Substitutions in a nanobody against a DUF4258 protein

The starting design was a 126-residue nanobody, modelled with its loops against the strands and a nearby helix of a DUF4258 domain-containing protein from a Chloroflexota bacterium.

Target sequence: MELDYSDHALFRMRRRLISAESVEAVVDAPGLRVPDRNDPTIERFFGRYSLDDDRVLRVAVNTTASPWRIVTVFFDHRMRGRL

Starting nanobody: EVQLVESGGGLVQPGGSLRLSCAASGRTFDNYVMAWFRQAPGQEREFVAGIISVLDIDLYADSVRGRFTNSRDNSKNTLYLQMNSLRAEDTAVYYCAALRIGGGRSVLLSGSYAYWGQGTLVTVSS

In CDR2, I52 and L59 rested against the target's V34, and L59 also reached P35. The binder's V54 lay against target R78 and R82, and its L55 against F46 and M79. In CDR3, R105 and V107 formed backbone-to-backbone hydrogen bonds with target R33. V107 also covered L32, V34 and P35, with the binder's L108 beside it on P35. From CDR1, D30 made a backbone hydrogen bond to target R82.

All structures and verdicts on binding here were computed, and none was checked by experiment. Numbering runs sequentially along each chain, without an antibody scheme. Each step modified the reference, the best design up to that point.

Step 1. V33L+V54A+I101E gave a poorer predicted binder, which could not be placed reliably. V33 had grazed target L32, V54 had leaned on R78 and R82, and I101 had brushed M79, R82 and L83. Lost nonpolar surface at 54 or a charge at 101 may have hurt, but the substitutions could not be separated.

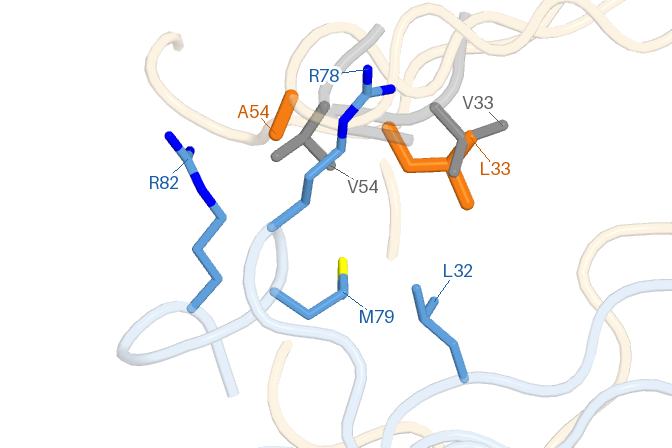
V54A and V33L near target L32, R78, M79 and R82, with old side chains gray, new ones orange and target residues blue. These views use one predicted model apiece and draw its polar contacts as dashes; the text follows the consensus of the predictions, so the two can differ.

Step 2. V54E alone made the nanobody less likely to bind, by the model, and left its position uncertain. An acid beside the target's R78 and R82 might seem attractive. But arginine also has a nonpolar stem, and the result suggested that valine had been using that part.

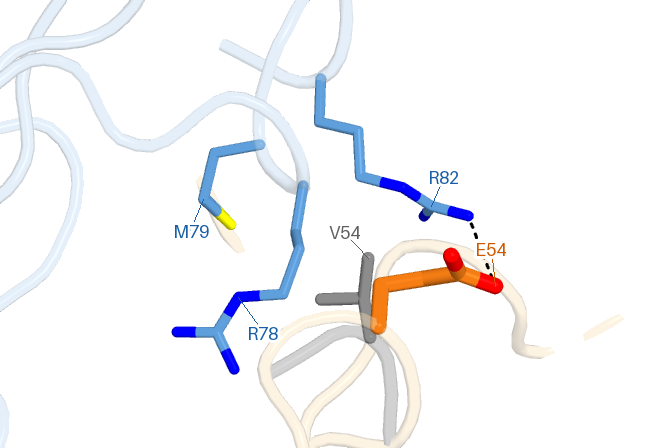
V54E beside target R78, M79 and R82.

Step 3. N31E+L55E+V107S was a poorer predicted binder, with no dependable arrangement. N31 had only skimmed target R82, whereas L55 had sat against F46 and M79, and V107 against L32, V34 and P35. Making both hydrophobic contacts polar was a plausible cause, though neither change was tested alone.

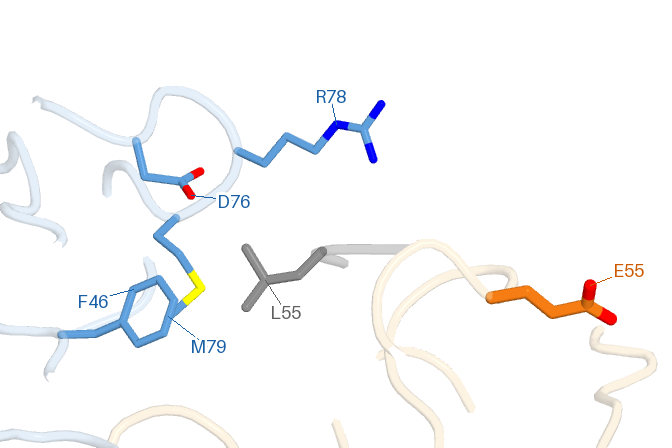
L55E, laid onto the earlier design's pose, with target F46, D76, R78 and M79.

Step 4. With V54D+V107L, binding was less likely by the model, and no trustworthy complex emerged. Aspartate again put an acid where valine had met target R78 and R82, echoing step 2. That may have sufficed, so the effect of a longer residue at 107 remained unknown.

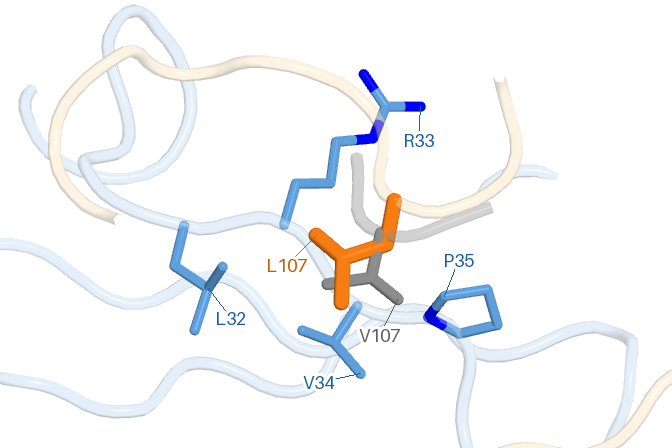
V107L by target L32, R33, V34 and P35.

Step 5. I57V left the predicted binding about the same and was not kept. Isoleucine had grazed target R44, and valine grazed both R37 and R44, while the binder's L59 eased away from V34. Neither side chain appeared to contribute much.

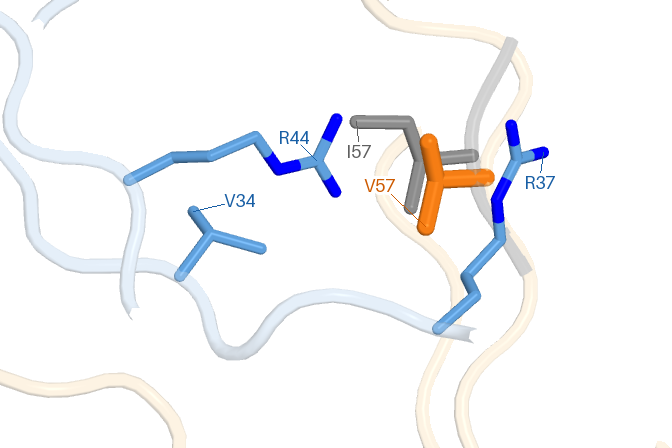
I57V near target V34, R37 and R44.

Step 6. D30F+L55F+S106L produced a poorer predicted binder whose placement was unresolved. D30 had made its backbone hydrogen bond to target R82, and S106 had lightly met R33 and E43. Phenylalanine kept position 55 hydrophobic, but its rigid ring may have fitted less well against target F46 and M79. The other substitutions could equally have been responsible.

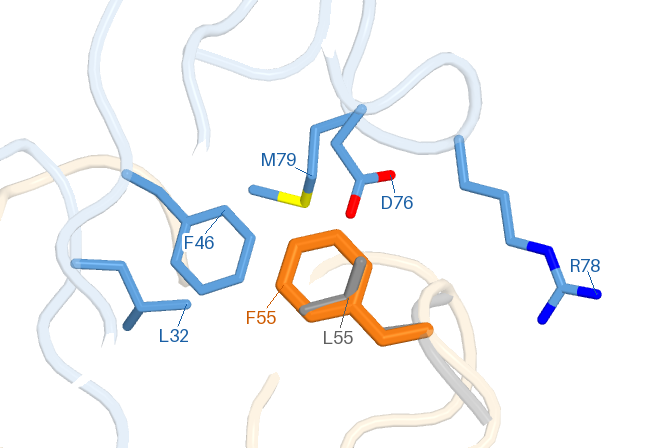
L55F, overlaid on the earlier design's pose, with target L32, F46, R78 and M79.

Step 7. I52W+L59V was less likely to bind, by the model, which found no convincing fit. Both original residues had rested on target V34, and L59 on P35 as well. Enlarging one and shortening the other perhaps spoiled their shared fit over the strand.

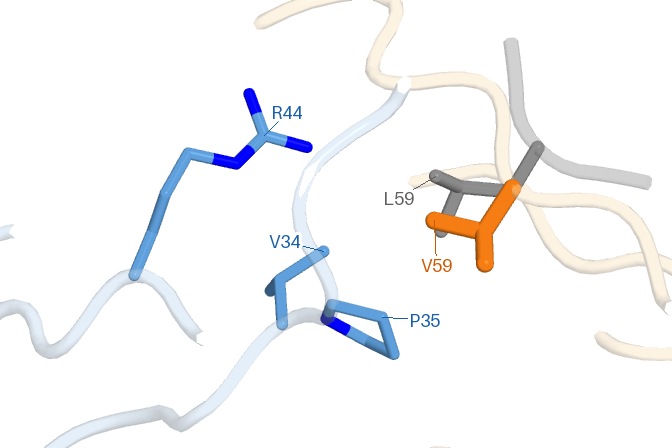
L59V next to target V34, P35 and R44.

Step 8. V107A came out about as likely to bind, by the model, and the reference stayed. Alanine gave up valine's contacts with target L32, V34 and P35 and its backbone bond to R33, which it now merely brushed. The binder's R105 also lost its bond to R33, and L108 left P35. In apparent compensation, binder I52, L55 and I57 settled against target L32, R78 and R44, respectively.

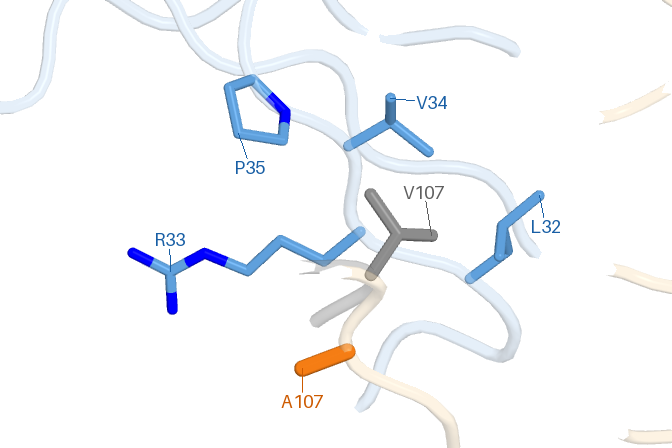
V107A alongside target L32, R33, V34 and P35.

Step 9. A poorer predicted binder came from L99Y+G103Y+L108S, without a reliable structure for the pair. L99 and G103 had been in faint contact with target L32 and G31, respectively, and L108 had lain against P35. The tyrosines may have crowded CDR3, or serine may have left P35 uncovered.

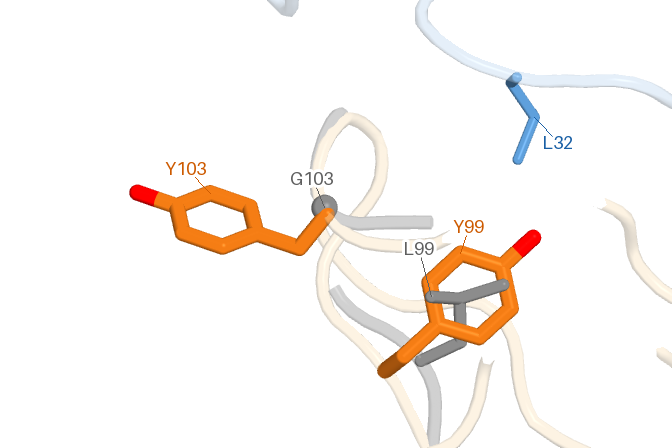
L99Y and G103Y, placed on the earlier design's pose, near target L32.

Step 10. D56E+G102S+L108T lowered the modelled likelihood of binding and left the docking in doubt. D56 had skimmed target R78, and G102 had skimmed G31 and L83. Serine could have restricted a loop that relied on glycine's flexibility, while threonine offered target P35 less nonpolar surface than leucine.

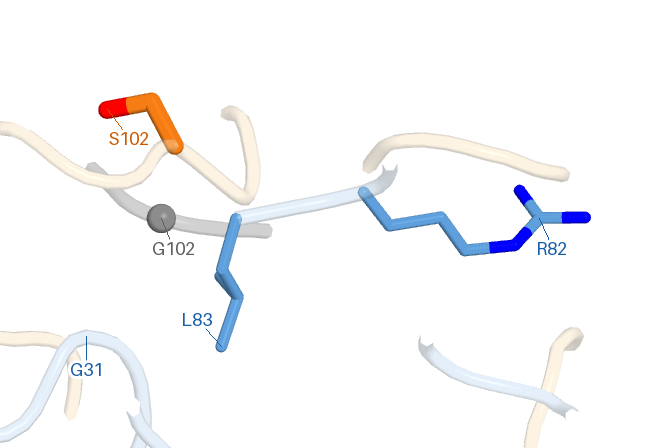
G102S near target G31, R82 and L83.

Step 11. I101F gave a better predicted binder and became the reference. Isoleucine had only brushed target M79, R82 and L83, but phenylalanine sat firmly against L32, M79 and R82. The binder's L55 also gained contact with R78. This substitution earned the credit alone, probably because its ring filled a loosely occupied space between the target's strand and helix.

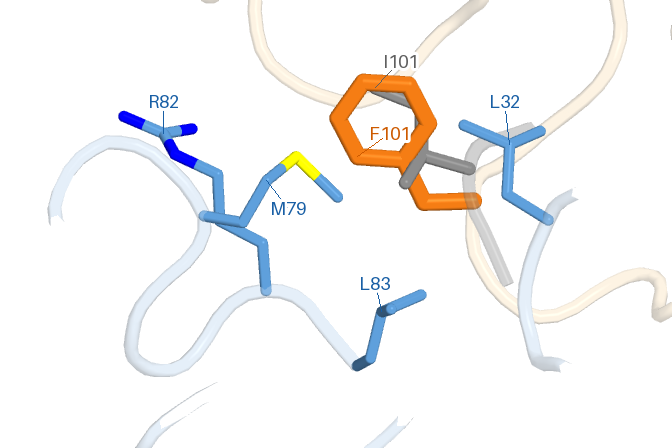
I101F among target L32, M79, R82 and L83.

Step 12. D58T+R105G was more likely to bind, by the model, and both substitutions were carried forward. Threonine grazed target R37 as aspartate had, and glycine kept the backbone bond to R33. Binder L59 lost contact with target V34, and V107 with L32, so these changes did not explain the gain. Removing a positive charge near an arginine-rich surface may have helped.

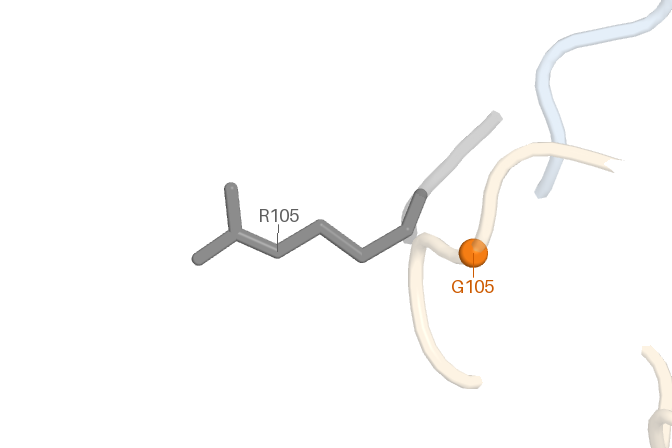
R105G, with no target residue close enough to be drawn.

Step 13. N31K+L55W+G104W was a far poorer predicted binder, with no credible placement. In the reference, N31 now hydrogen-bonded to target R82, and G104 paired with the backbone of G31. L55 lay against target F46, R78 and M79, with a backbone bond to R78. Lysine could have repelled R82, and either tryptophan could have been too bulky.

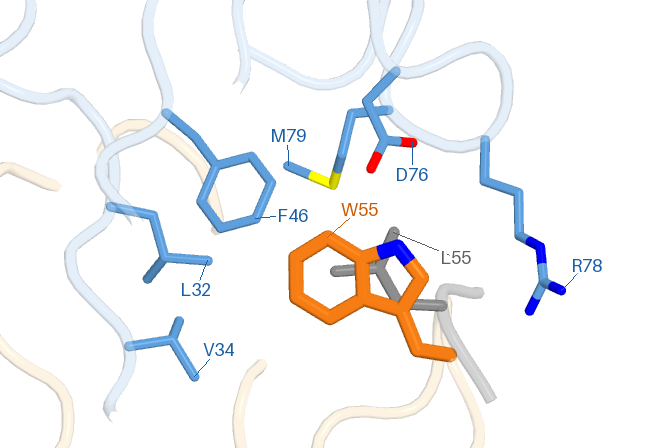
L55W with target F46, R78, M79 and their neighbours.

Step 14. I57V+L99A+G102R made binding far less likely, by the model. Alanine lost leucine's contact with target L32. Arginine lost glycine's backbone bond to G31 and only skimmed G31 and L83. Binder V33 also left L32, and L55 left R78. Valine at 57 just brushed target V34 and R44 and had been neutral earlier, so suspicion fell on the CDR3 substitutions.

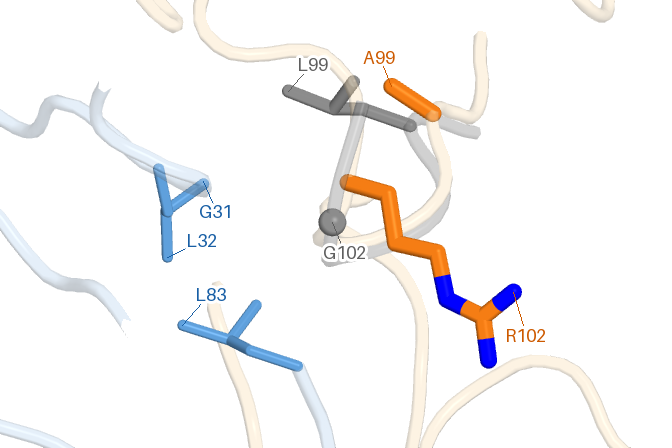
G102R and L99A near target G31, L32 and L83.

Step 15. I57D+S110P+A114G yielded a better predicted binder, the new reference. Where isoleucine had grazed target R44, aspartate lay against R37 and formed salt bridges with both R37 and R44. Positions 110 and 114 had no lasting target contact before or after. Charge pairing was the likeliest explanation, although an effect on loop shape could not be excluded.

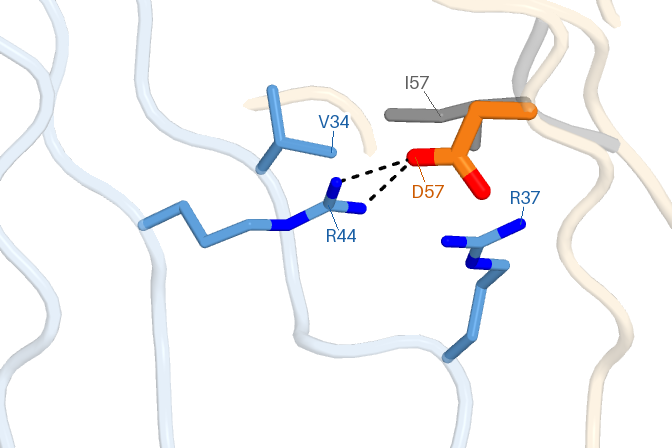
I57D by target V34, R37 and R44.

Step 16. F101W+G105L was far less likely to bind, by the model. Tryptophan kept target L32 and reached L83 but lost M79 and R82, while leucine at 105 lost the backbone bond to R33. Binder D30, V33 and L55 lost their links to target R82, L32 and R78, respectively. New contacts from V54 to target M79 and from S106 to R33 did not compensate. The larger ring may have displaced the loops, but it was not tested alone.

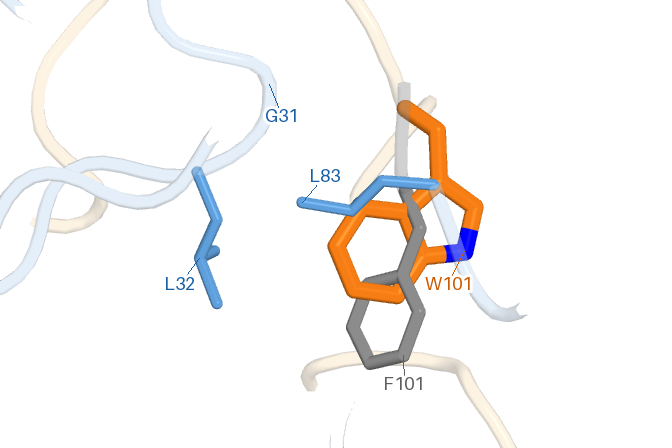
F101W near target G31, L32 and L83, with the old binder laid onto the new pose.

Step 17. V54L+F101L+G105Y was about as good a predicted binder as the reference and was not adopted. Leucine at 54 extended its contacts from target R82 to R78 and M79, while leucine at 101 retained only L32. Tyrosine kept the backbone bond to R33 and reached P30, showing that 105 could hold a large residue. Binder V33 left target L32, L59 left R37, and G102 lost its bond to G31. Gains and losses seemed to cancel.

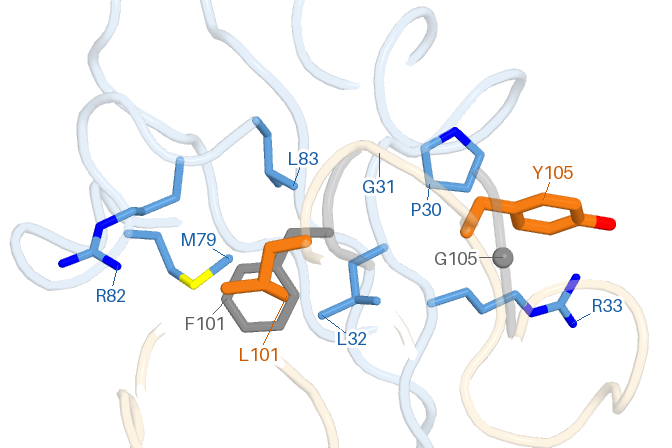
F101L and G105Y with target P30, L32, R33, M79 and R82.

The best design was the one from step 15, carrying I57D+D58T+I101F+R105G+S110P+A114G. It was a far better predicted binder than the start, and its interface was modelled with confidence.

Final nanobody: EVQLVESGGGLVQPGGSLRLSCAASGRTFDNYVMAWFRQAPGQEREFVAGIISVLDDTLYADSVRGRFTNSRDNSKNTLYLQMNSLRAEDTAVYYCAALRFGGGGSVLLPGSYGYWGQGTLVTVSS

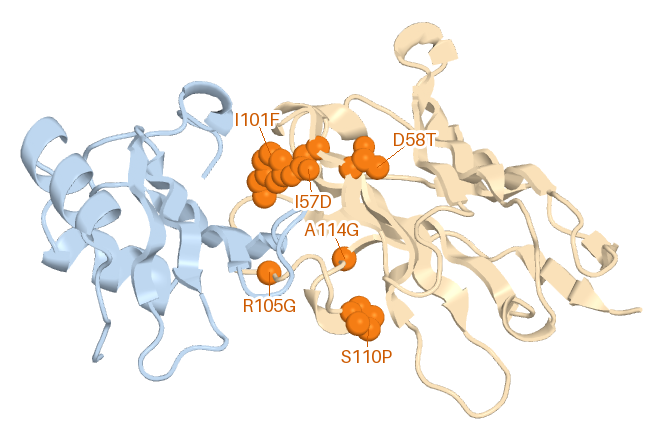
The whole final complex, with the target pale blue, the binder pale orange and side chains that differ from the start as orange spheres.

For this target, the predictions favored hydrophobic cover: phenylalanine at binder 101 against target L32, M79 and R82, leucine at 55 against F46 and the helix, and valine or perhaps leucine at 54. Aliphatic residues at binder 33 and 99 covered target L32, and those at 52, 59, 107 and 108 covered V34 and P35, though 107 tolerated alanine. The favored design also paired its CDR3 backbone with target G31 and R33, through glycines at 102, 104 and 105 and valine at 107, while D30 and N31 hydrogen-bonded to R82.

An acid appeared to suit binder 57, facing target R37 and R44, but the predictions argued against one at 54 despite the arginines nearby. They also cautioned against replacing L55, L99, G102 or L108, and against tryptophan at 52, 101 or 104, although those warnings came only from combined substitutions.